# Nanobody mutations at the surface of signal peptidase I

The target is signal peptidase I from Mycoplasmopsis columboralis.

Target sequence: MLPTFKNKENYLIWKTKNVSVGDVIVFSKSDHVVIKKIVAGPHDVIEISENKILVNSIDISEYFIFDNLKQDHLQIKVPEDKYFVLGTNLPKSIDSRSFGFLTQQDIIGKIMFKVS

Starting nanobody, numbered sequentially along the chain: EVQLLESGGGLVQPGGSLRLSCAASGRTFSISAMGWFRQAPGKGREFVATIDLSMDFPYYGDSVKGRFTISRDNSKNTAYLQMNSLRAEDTAVYYCAALTRSGVYWSDPSNYDYWGQGTQVTVSS

Every structure here, and every rise, fall or lack of change in binding, is a computed estimate rather than a measurement.

## Binder positions 103, 58 and 104

What does G103K, in the nanobody's CDR3, do to the starting design? The mutant is predicted to bind better. Glycine offers only a backbone hydrogen bond to target Q71. Lysine lies against target Q71, P91 and R97 and hydrogen-bonds to the backbone of P91 and S93, which seems to outweigh having R97's positive charge nearby. This mutant becomes the incumbent, the design that later mutants build on and are compared with.

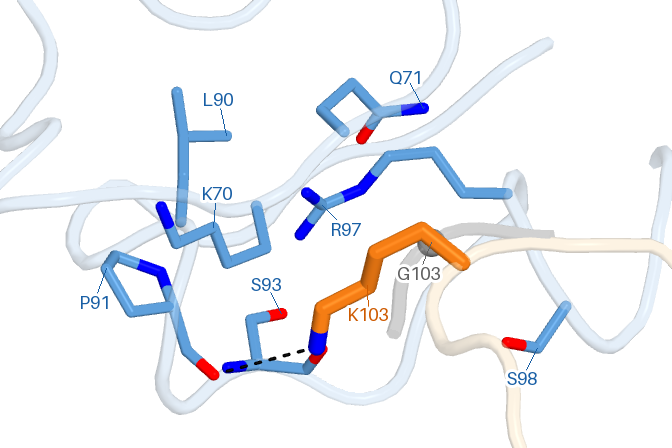
G103K near target Q71, P91, S93 and R97, with the old side chain gray, the new one orange and target residues blue. Only one of the repeated predictions is pictured each time, with dashes for its possible hydrogen bonds; only those that persist from model to model count as bonds in the text.

How does P58R in CDR2 fare? Computed binding goes down sharply. Proline rests against target H32, and its backbone hydrogen-bonds to S30. The arginine mutant cannot be placed reliably, but proline's rigidity may be what holds this loop in shape.

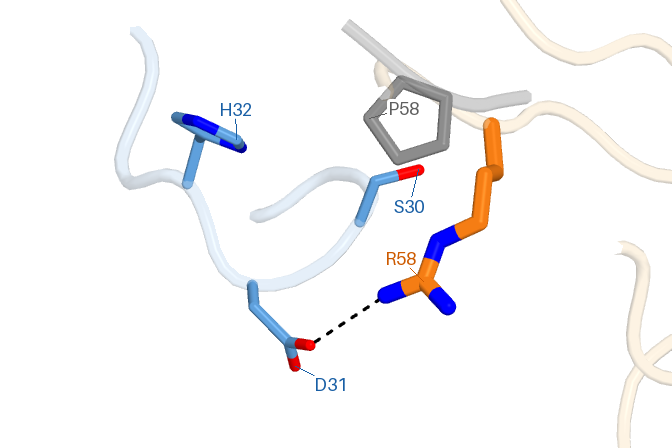
P58R beside target S30, D31 and H32.

What if K103N and V104W are made together? By the model, the mutant is far less likely to bind. Asparagine lacks the reach that lysine uses to meet the target backbone, while tryptophan adds bulk where valine only grazes target D72, R97 and S98. No dependable pose emerges, and either mutation could be responsible.

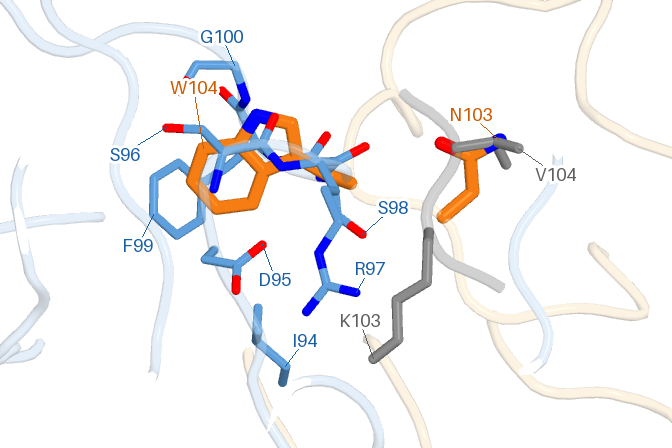
K103N and V104W, laid onto the earlier pose, near target I94, R97, S98 and F99.

And V104E alone? It is predicted to bind much worse, with no trustworthy pose. Valine's light contacts do little to explain this, though a new negative charge near target D72 could be unwelcome.

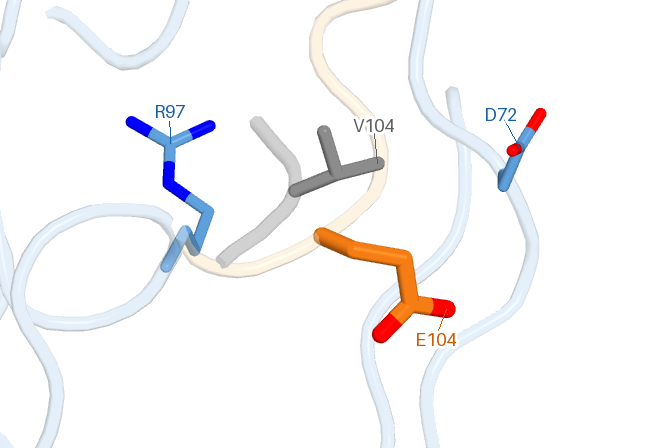
V104E, laid onto the earlier pose, with target D72 and R97.

## The aromatic side chains and their neighbors

What follows from pairing P58D with Y105R? Computed binding falls steeply, and the complex becomes uncertain. The binder gives up both the proline next to target H32 and the CDR3 tyrosine that lies against target R97 and G100. This mutant cannot separate the two effects.

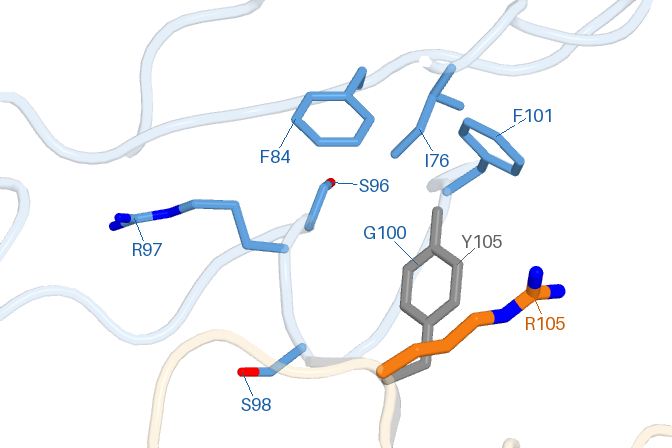
The Y105R mutation near target I76, F84, R97 and G100.

How does Y105N compare with the incumbent? It is about as likely to bind, by the model. Tyrosine's packing on target R97 and G100 disappears, but N105 forms a main-chain hydrogen bond with R97, and binder V104 gains a backbone hydrogen bond to target S98. These gains may offset the lost ring. The incumbent keeps Y105.

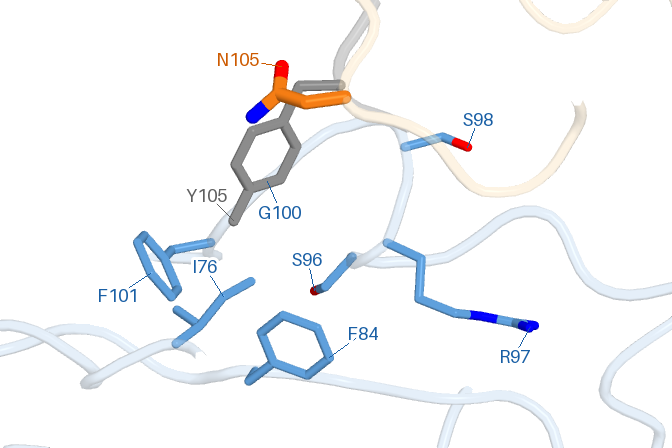
Y105N near target R97, S98 and G100.

What happens with W106Y, the next position in CDR3? The mutant is predicted to bind worse. Tryptophan covers target I94 and S98 and pairs its backbone with that of S98. The tyrosine version has no reliable pose, perhaps because a smaller, more polar ring covers this patch less well.

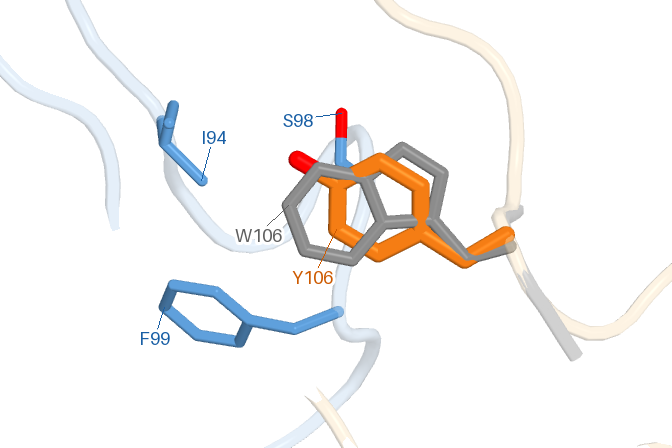
W106Y with target I94, S98 and F99.

What does F57Y do in CDR2? Computed binding drops a long way. Phenylalanine nestles among target K29, H32, V34 and I94, whereas the mutant cannot be positioned with confidence. Tyrosine adds only a hydroxyl, so this partly hydrophobic site may lack room or a hydrogen-bond partner for it.

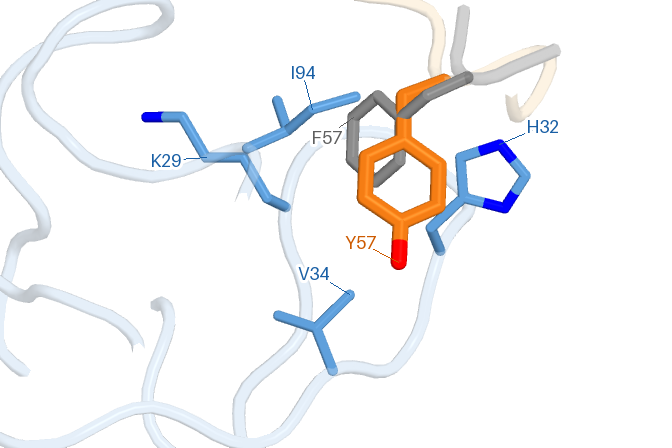
F57Y among target K29, H32, V34 and I94.

What about Y105R by itself? The model makes it far less likely to bind and finds no convincing pose. Arginine replaces a ring that lies against target R97, so repulsion between like charges is a plausible cause. This mutation is enough for a large predicted loss, which leaves the effect of the earlier P58D unknown.

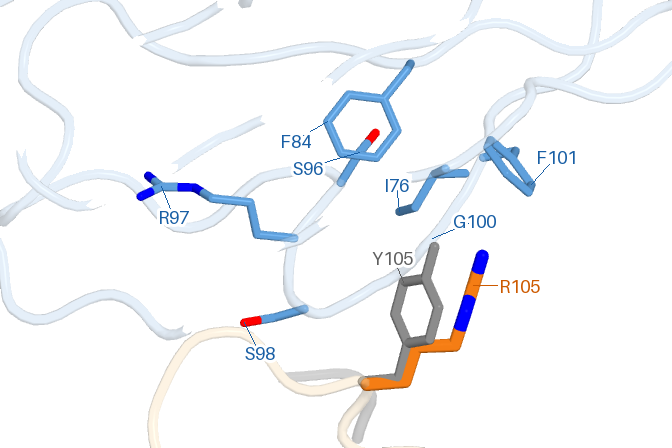
Y105R, laid onto the earlier pose, near target I76, F84, R97 and G100.

How do M55F and K103G fare together? The pair is predicted to bind worse, and its placement is uncertain. In CDR2, a rigid ring replaces the flexible methionine touching target I94. In CDR3, glycine removes the side chain that bonds to the backbone of target P91 and S93. That reverses an earlier gain and could account for the decline, so M55F cannot be judged separately.

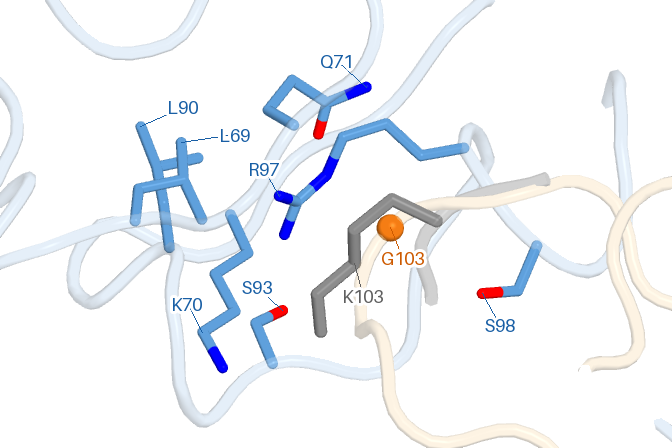
The K103G mutation near target Q71, L90, S93 and R97.

What is the effect of Y105F? Computed binding goes up greatly. Like tyrosine, phenylalanine lies against target R97 and G100, but it also reaches I76 and makes a main-chain hydrogen bond with R97. Without the hydroxyl, the ring can probably settle into a nonpolar pocket. Tyrosine may gain little there, which would explain why asparagine matches it. The new incumbent carries G103K and Y105F.

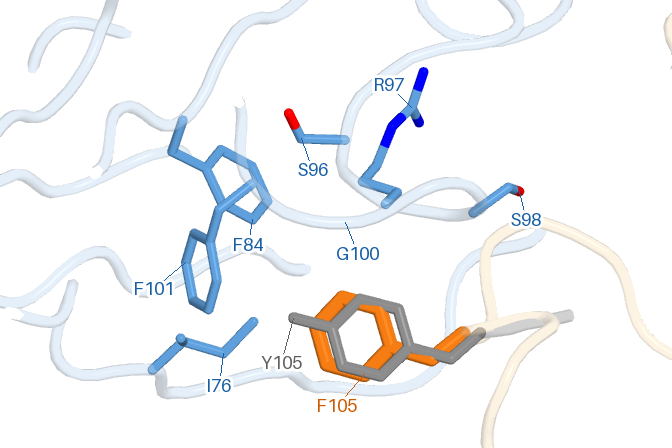
Y105F with target I76, F84, R97 and G100.

## Around target K29, H32 and I94

How does this incumbent respond to F57S? It becomes less likely to bind, by the model. Phenylalanine spans target K29, H32, V34, I94 and F99, while serine merely brushes I94. Binder K103 gains a backbone hydrogen bond to target Q71, apparently too little to make up for the missing ring.

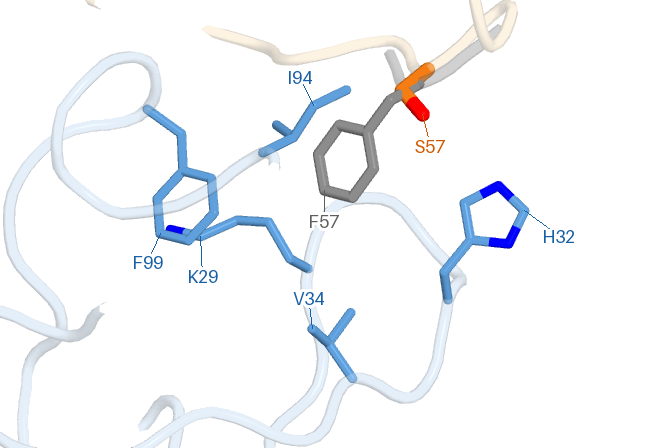
F57S among target K29, H32, V34, I94 and F99.

What if F57V is combined with S102G in CDR3? The mutant is predicted to bind far worse. Valine keeps only the contact with target I94, suggesting that hydrophobicity without phenylalanine's reach is insufficient. At binder position 102, serine and glycine both just skim target K70. The contacts do not explain why the loss exceeds that of F57S, and S102G may contribute.

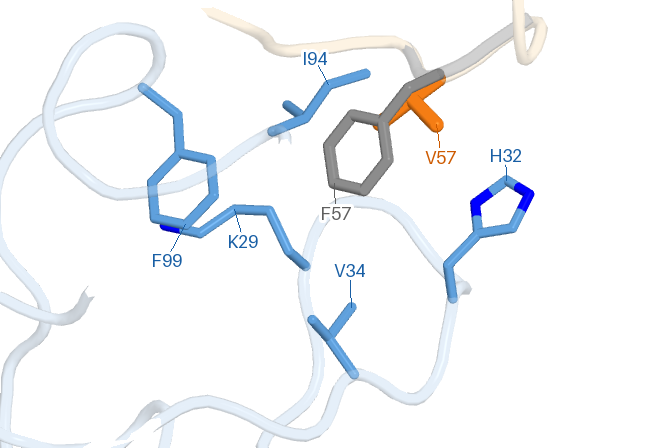
The F57V mutation among target K29, H32, V34, I94 and F99.

What does W106Y do now that the binder has F105? Computed binding again goes down. Tyrosine retains tryptophan's contacts with target I94, S98 and F99, including the backbone bond to S98. Elsewhere, binder F105 gains contact with target S98, while binder F57 loses target V34. The larger ring may help seat CDR2 as well as its own loop.

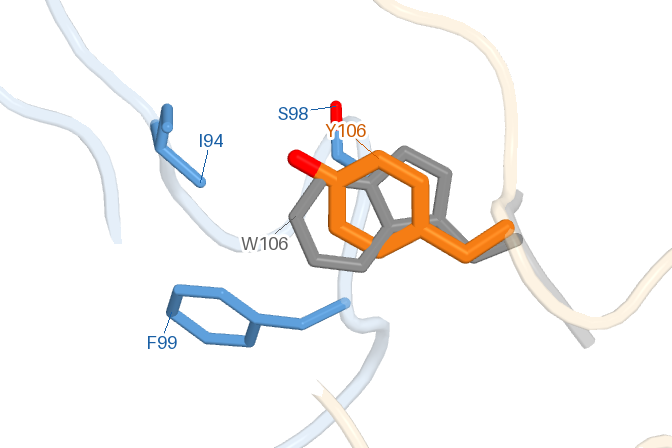
W106Y against target I94, S98 and F99.

What comes of D56W in CDR2? By the model, the mutant is less likely to bind. Aspartate and tryptophan each make only glancing contact with target H32, so the extra bulk adds no packing. The contacts leave the decline unexplained.

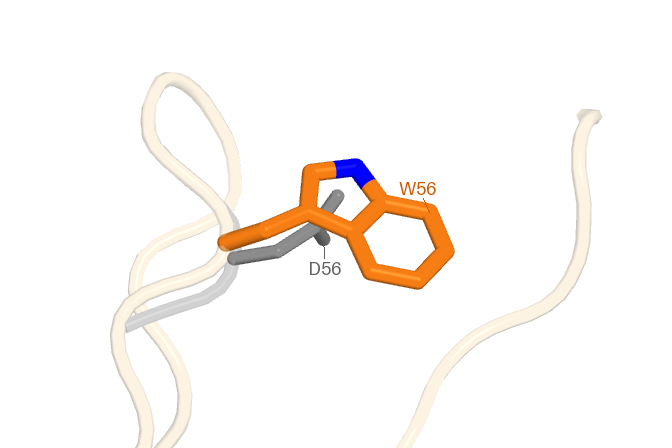
D56W, with no target residue close enough to be drawn.

How do Y59D in CDR2 and S102D in CDR3 perform together? They give a mutant predicted to bind better. Y59 lies against target K29 and F99 and hydrogen-bonds to the F99 backbone. D59 keeps that packing and trades the bond for a salt bridge with K29 and a hydrogen bond to target S30. Binder position 102 only shifts from grazing target K70 to grazing P91. The contacts point toward D59, but neither mutation is tested alone, and both join the incumbent.

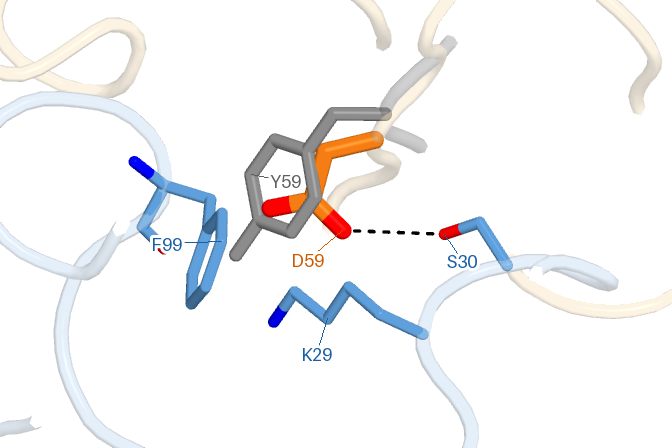
The Y59D mutation with target K29, S30 and F99.

## CDR3 beside target R97

What does K103V do? Computed binding goes down heavily, and no credible pose remains. In the incumbent, lysine packs against target Q71, P91 and R97, bonds through its backbone to Q71, and hydrogen-bonds to the backbone of L90, P91 and S93. Valine is short and has no side-chain hydrogen-bond donor, so it presumably cannot supply that anchor.

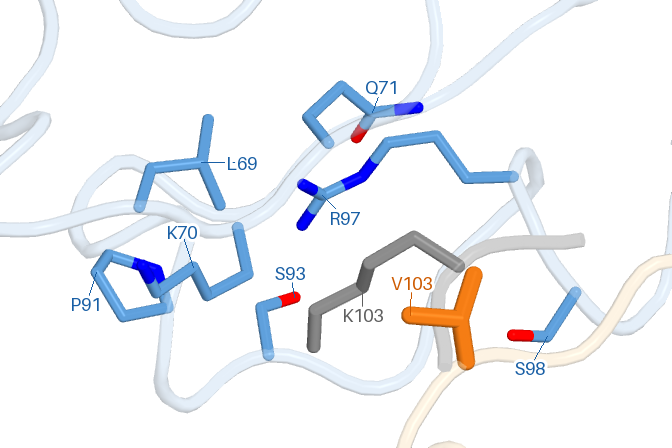
K103V, laid onto the earlier pose, near target Q71, P91, S93 and R97.

And F105Y? The mutant is predicted to bind much worse. F105 now sits against target L74, I76, F84, R97 and G100, with a main-chain bond to R97. Tyrosine holds no consistent contact, the nanobody shifts, and binder V104 loses its own main-chain bond to target R97. This supports the inference that the pocket accommodates a hydroxyl poorly.

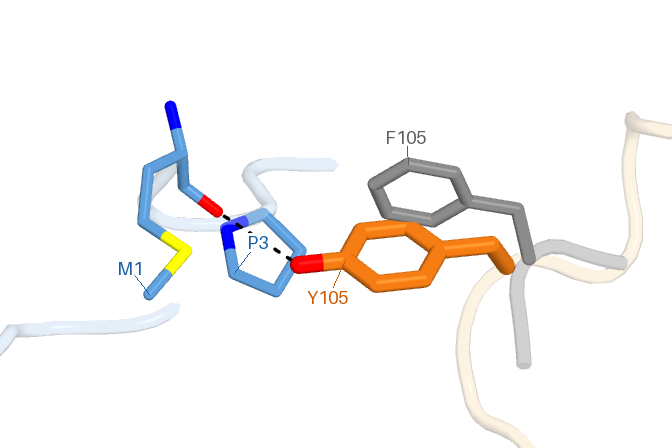
F105Y, with the old binder laid onto the new pose, near target M1 and P3.

## The whole interface

The best design carries Y59D, S102D, G103K and Y105F. It is predicted to bind far better than the starting nanobody, and its modelled interface is confident.

Final sequence: EVQLLESGGGLVQPGGSLRLSCAASGRTFSISAMGWFRQAPGKGREFVATIDLSMDFPDYGDSVKGRFTISRDNSKNTAYLQMNSLRAEDTAVYYCAALTRDKVFWSDPSNYDYWGQGTQVTVSS

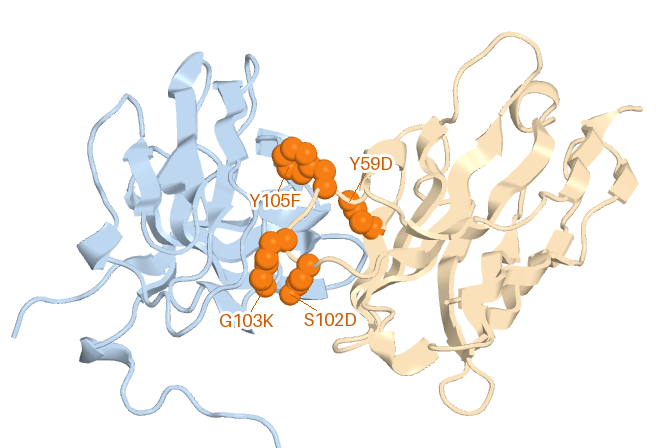
The final complex, with the target pale blue, the binder pale orange and side chains that differ from the start as orange spheres.

In CDR3, the predictions favor phenylalanine at 105 for the pocket lined by target L74, I76 and F84, and tryptophan at 106 over target I94, S98 and F99. They favor a long hydrogen-bond donor, lysine, at 103 to reach the backbone of target L90, P91 and S93. Main-chain bonds from binder residues 104 to 106 to target R97 and S98 accompany these side chains, as does a salt bridge from binder R101 to target D72.

In CDR2, they favor phenylalanine at 57 against target K29, H32, V34, I94 and F99, and proline at 58. Aspartate at 59 complements target K29, although its predicted benefit is seen only together with D102.

The predictions argue against tyrosine at binder positions 57, 105 and 106, small side chains at 57 and 103, arginine at 58 or 105, glutamate at 104 and tryptophan at 56.